# A nanobody at an endonuclease surface

The starting design is a nanobody (VHH) that sits against the strands and neighboring loops of its target, an endonuclease, using both its framework and its three CDR loops.

Target sequence: MPDFVLIKKDGSKMYLELKGRFTASDRVKMKRIKKCYPTLDIRMVFQMGTNRITKVSKTTYMQWCAKEGILAYDCKGKPAHIPTEWLEELR

Starting binder sequence: EVQLVESGGGLVQPGRSLTLSCAASGSISEGDLMGWYRQAPGKQRELVAAIIRDIINYADSVKGRFTISRDNAKNSIYLQMNSLRPEDTALYYCARLALSGNYRLYWGQGTQVTVSS

The predicted pose of the binder on its target:
Amino acid sequence: MPDFVLIKKDGSKMYLELKGRFTASDRVKMKRIKKCYPTLDIRMVFQMGTNRITKVSKTTYMQWCAKEGILAYDCKGKPAHIPTEWLEELR
Amino acid sequence: EVQLVESGGGLVQPGRSLTLSCAASGSISEGDLMGWYRQAPGKQRELVAAIIRDIINYADSVKGRFTISRDNAKNSIYLQMNSLRPEDTALYYCARLALSGNYRLYWGQGTQVTVSS
């Protein structure tokens, strides 16, 4: 289901979900995952994390994730990558 | 356009070695997150090894036996598989994090590795 799975230094897993568009259906799915699996380390990697969740909302993808307690990273339109802080967790 | 082509699979006896190759159609760099995943019949796809810059990530089941490497000049990653066991039997896939567009993983078609007497 998640796009990438990686193994952290302590043996637990880090799941990465990559999104260019973060739809209402995606947001419902993420809420369900967090409710059903509260200890699952699933993180979002957005192409443009400053995009708004709906046309009329002021809430960005990054802000929505922060409110929901989901770690997320904004690639800001650059080639897909993950932040150095996350890379250090894999060492 | 972005394509990943695996090769090097085959039938081998336990204890032997194989090297898998994954050729990318476009340039790869140290910053690209790439890896090998495998799927045995009736099981979920699982991580084997991933590489980004100087960080290499192995599943516990293959650590010490398998080695992932990257050759940017050949736009390729490799998986050296030593001390092969029957439980390593699976379809092996190369994966690459998408650079733009839909922001997804790109997957190869897979190469079969069968470890059997």

Numbering runs sequentially along each chain, not by an antibody scheme. All structures and binding effects here are predictions, not measurements, and may be mistaken.

The binder's Leu33, Tyr37, Leu47 and Asn57 line the target's Phe4–Ile7 strand, with Tyr37 and Asn57 hydrogen bonding to its backbone. In CDR2, Ile52 and Ile55 meet the target's helical Leu87. In CDR3, Leu97 and Leu105 flank target Phe4, while Tyr103 lies against target Phe46, Gln47, Cys75 and Ala80.

## The CDR2 and CDR3 contacts

What do I55W and N57L do in CDR2? They are expected to hurt binding relative to the start. The variant has no reliable pose, so explanations are inferences: leucine cannot reproduce Asn57's side-chain hydrogen bond to the target's Ile7 backbone, and tryptophan may fit poorly beside target Leu87.

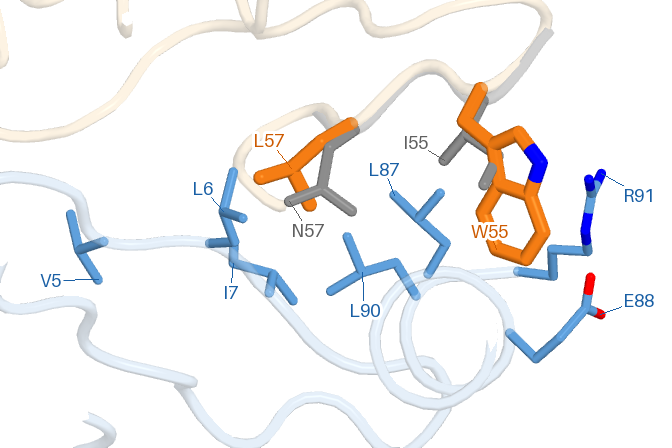
I55W and N57L overlaid on the earlier pose near target Ile7 and Leu87, with old side chains gray, new ones orange and target residues blue. In every panel, a dashed line is a polar contact in that particular model; the description keeps to bonds found in a majority of the models.

How do two valines, I52V and Y103V, fare? Affinity is expected to fall. Both swaps shorten contacting side chains, which may leave gaps at target Leu87 and around target Phe46, although the new contacts are uncertain.

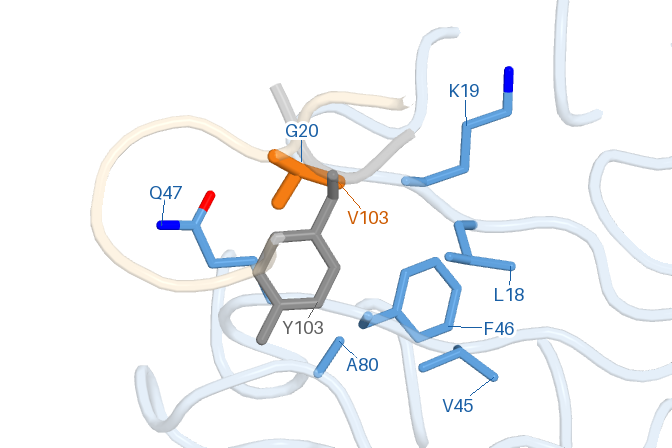
Y103V near target Leu18, Phe46, Gln47 and Ala80.

What if CDR3 takes on charges through L99E and L105K? This is expected to reduce affinity. Leu99 rests on target Pro79, and Leu105 on target Asp3 and Phe4. Neither replacement can be placed reliably, but stripping water from a charge beside a nonpolar ring is usually costly.

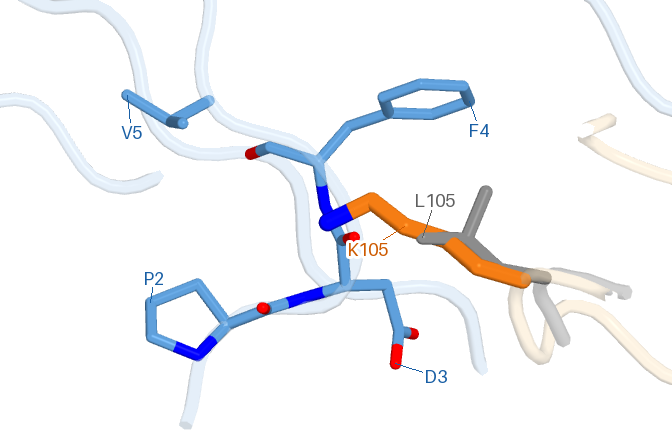
L105K overlaid on the earlier pose near target Asp3 and Phe4.

## Around the target's Ile7 and Leu87

What follows from I55Q and N57I? The pair is expected to hurt. With the pose unresolved, a plausible reading is mismatched polarity: an amide replaces hydrocarbon at target Leu87, while hydrocarbon replaces the amide that bonds to target Ile7.

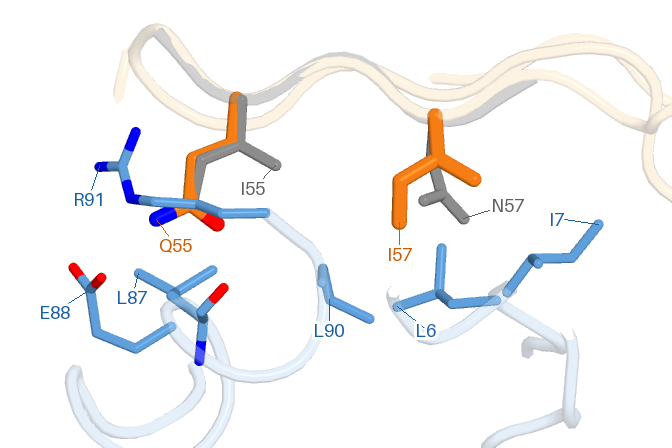
N57I and I55Q overlaid on the earlier pose near target Ile7 and Leu87.

How does N57L behave alongside G101A in CDR3? It is again expected to reduce affinity, with no clear placement. Gly101 only grazes target Gln47, so suspicion falls on losing Asn57's hydrogen bond, though alanine could also restrict the loop.

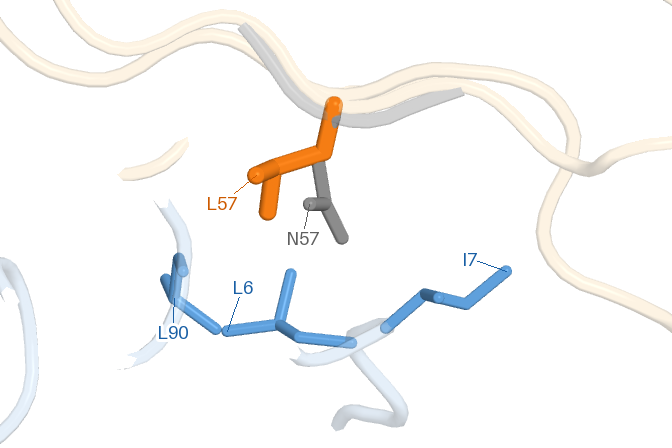
N57L overlaid on the earlier pose near target Leu6 and Ile7.

What about I55E with G101N? These swaps are expected to hurt, and the variant's position is uncertain. Glutamate may be a poor partner for the target's nonpolar Leu87, or CDR3 may need glycine's flexibility.

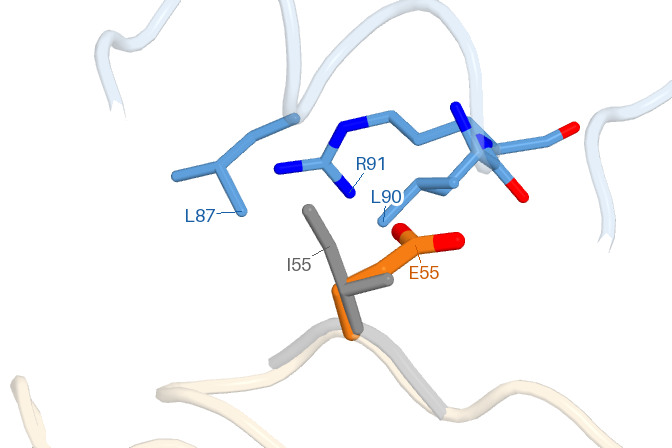
I55E overlaid on the earlier pose near target Leu87, Leu90 and Arg91.

What happens when L33I in CDR1 and I52L in CDR2 change only side-chain branching? Weaker binding is expected. Leu33 covers target Phe4 and Leu6, and Ile52 meets target Leu87. Shape may matter here as well as hydrophobicity, but no dependable pose shows how.

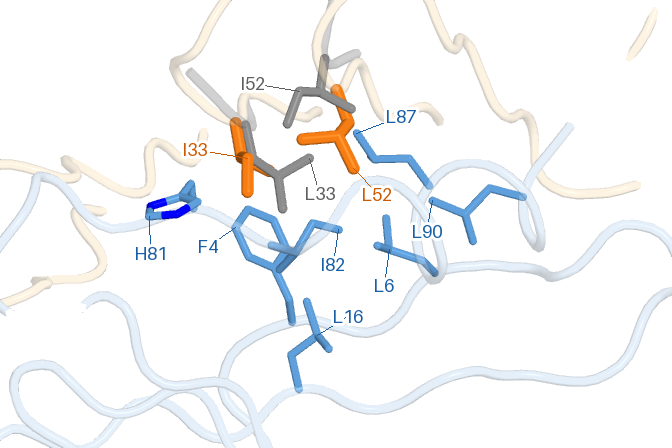
L33I and I52L overlaid on the earlier pose near target Phe4, Leu6 and Leu87.

How does the polar pair N57H and G101N compare? It is expected to reduce affinity, leaving the start as the best design so far. Histidine can hydrogen bond, but its ring may miss asparagine's geometry at target Ile7. Its contacts are unresolved, and the glycine swap could also contribute.

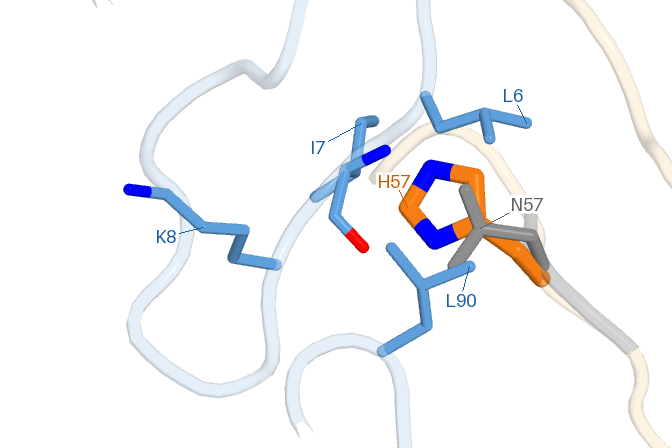
N57H overlaid on the earlier pose near target Leu6, Ile7 and Lys8.

## CDR3 and the interface rim

What do neighboring aromatics, R104Y and L105F, bring? Together they are expected to hurt. Arg104 only brushes target Leu18, while Leu105 lies against target Asp3 and Phe4. The variant loses a charge and gains bulk, but without a trustworthy pose the contacts cannot explain the result.

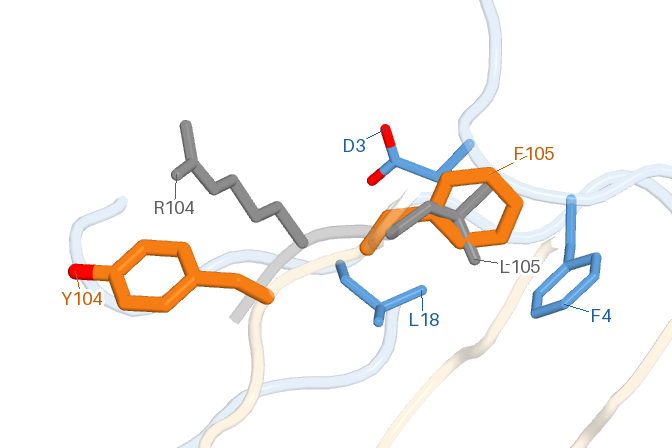
L105F and R104Y overlaid on the earlier pose near target Asp3, Phe4 and Leu18.

What comes of trimming CDR3 with A98G and Y103F? This is expected to enhance affinity, and both swaps carry forward. Position 98 skims target Ala80 before and after. Phe103 gives up tyrosine's hydrogen bond to the target's Lys78 backbone, keeps its other partners and adds target Leu18, Lys19 and Val45. Without the hydroxyl, the ring may settle deeper, perhaps aided by glycine's flexibility.

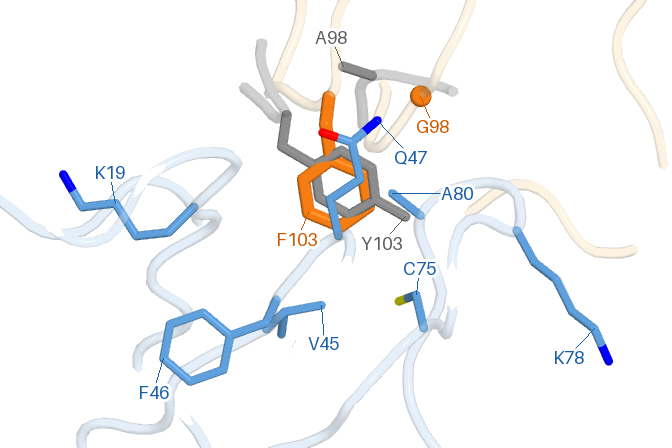
Y103F and A98G near target Lys19, Val45, Phe46, Lys78 and Ala80.

How does this design respond to I52K and F103E? They are expected to hurt greatly. No reliable pose emerges, but charges probably suit neither site: Ile52 covers target Leu87, and Phe103 fills a largely nonpolar pocket that includes target Leu18, Val45 and Phe46.

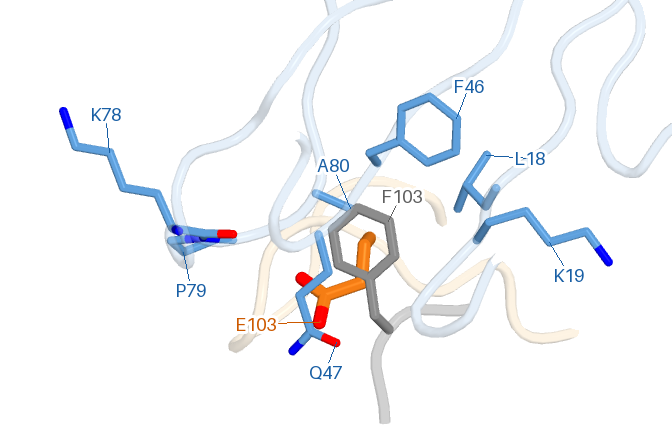
F103E overlaid on the earlier pose near target Leu18, Lys19 and Phe46.

What is the effect of I56L in CDR2 with L99F in CDR3? The pair is expected to help, and joins the best design so far. Ile56 has no steady contact, whereas Leu56 just reaches target Arg91. Phe99 keeps leucine's light touch on target Pro79 but not Ala80.

Elsewhere, target Arg91 trades a salt bridge with binder Asp54 and packing with Ile55 for a salt bridge with binder Asp60 and hydrogen bonds with Asn57 and Tyr58. The benefit may therefore be indirect.

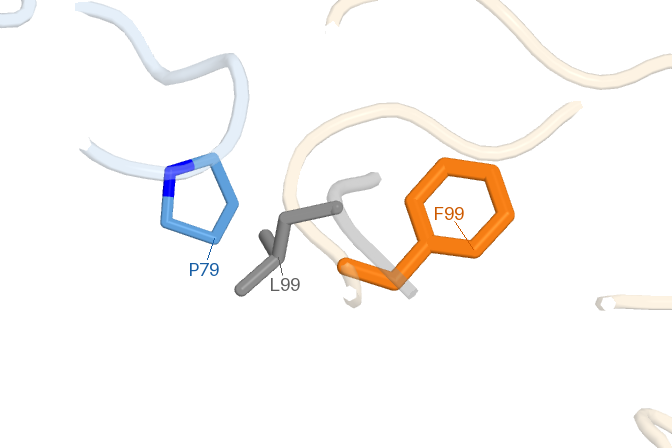
L99F beside target Pro79, with the old binder overlaid on the new pose.

## Around the target's Phe4 and Leu18

What if L33R and A95R introduce arginines into CDR1 and CDR3? They are expected to reduce affinity sharply. Both original residues touch target Phe4, and Leu33 also meets target Leu6. Long, charged side chains probably crowd this nonpolar patch, though their placement is unknown.

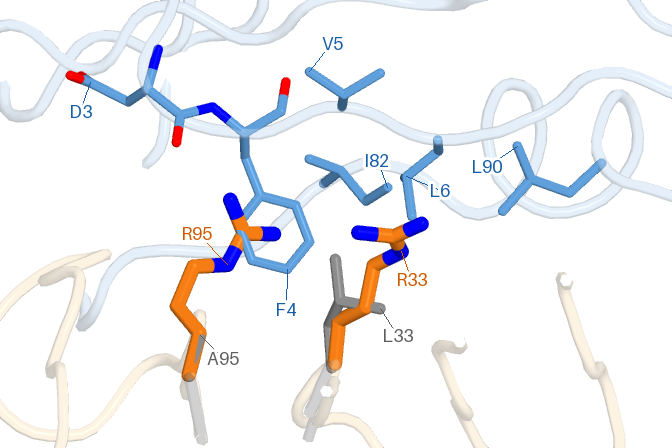
L33R and A95R overlaid on the earlier pose near target Phe4, Leu6 and Ile82.

Where do N57R and F103L lead? A large loss of affinity is expected, and the pose is uncertain. Arginine may be too long to preserve Asn57's bonds to the backbones of target Ile7 and Arg91. Leucine, though nonpolar, may underfill the pocket that holds Phe103.

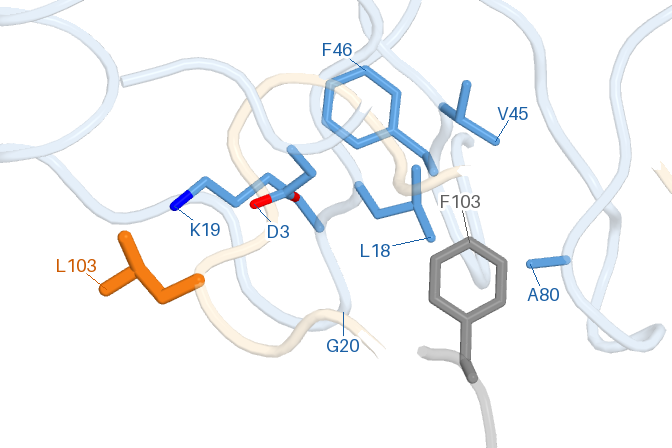
F103L overlaid on the earlier pose near target Leu18, Val45 and Phe46.

How do L97N and L105F work out in CDR3? They are expected to enhance affinity greatly, and both are kept. Asn97 retains target Ala80 but releases Leu18 and His81. Position 105 leaves target Asp3 and now spans target Phe4, Leu16 and Leu18. Binder Leu33, Tyr37 and Ile52 also gain packing against target Ile82, Val5 and Leu6, respectively, while binder Tyr58 loses its bond to target Arg91.

Asn97 may make room for the ring at Leu18. That would fit the poorer prediction for L105F beside Leu97 earlier, although that variant differs at other positions too.

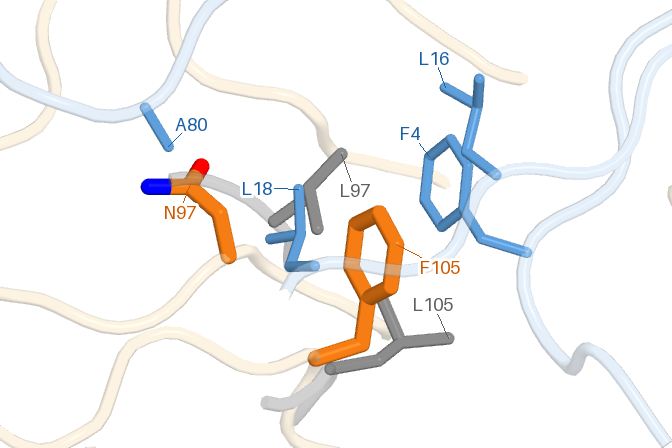
L97N and L105F near target Phe4, Leu16, Leu18 and Ala80, with the old binder overlaid on the new pose.

What does G31N in CDR1 do together with the reversal F105L? The variant is expected to hurt binding relative to the best design so far. Position 31 stays in marginal contact with target Ala80 and His81, while Leu105 keeps target Phe4 but loses Leu16 and Leu18. Binder Trp107 also leaves target Asp3. New contacts from binder Leu33 to target Leu18 and binder Ala50 to target Phe4 apparently do not compensate. Losing the ring is the likelier cause, though it is not isolated.

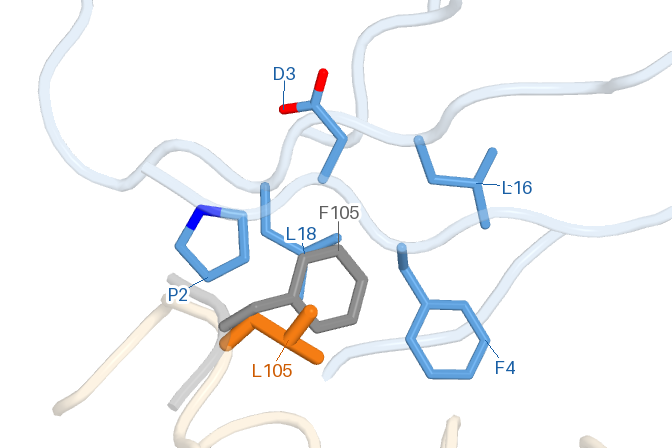
F105L near target Phe4, Leu16 and Leu18.

## The whole interface

The best design overall carries I56L, L97N, A98G, L99F, Y103F and L105F, and is predicted to bind far better than the start.

Final binder sequence: EVQLVESGGGLVQPGRSLTLSCAASGSISEGDLMGWYRQAPGKQRELVAAIIRDILNYADSVKGRFTISRDNAKNSIYLQMNSLRPEDTALYYCARNGFSGNFRFYWGQGTQVTVSS

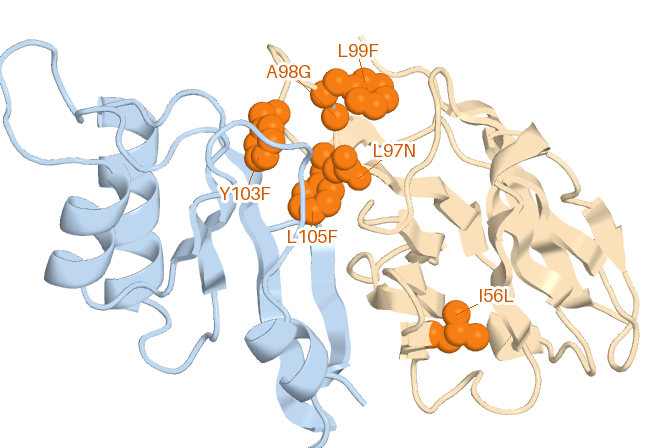
The final complex, with the target pale blue, the binder pale orange and side chains that differ from the start as orange spheres.

Because every variant pairs two swaps, single-position preferences remain inferences. The predictions favor two phenylalanines in CDR3: Phe103 in the pocket around target Leu18, Val45 and Phe46, and Phe105 across target Phe4, Leu16 and Leu18, accompanied by binder Asn97 and Gly98.

Along the target's Phe4–Ile7 strand, they favor a binder that keeps nonpolar Leu33 and small Ala95, with Asn57 bonding to the backbone. Framework Tyr37 and Leu47, never varied, support this contact. Hydrophobic Ile52 and Ile55 suit target Leu87 and Leu90, while binder Asp60 pairs with target Arg91.

The changes to avoid, by these predictions, are charges on the nonpolar patches, smaller nonaromatic side chains at binder position 103, and replacements for Asn57 that give up its short hydrogen-bonding amide.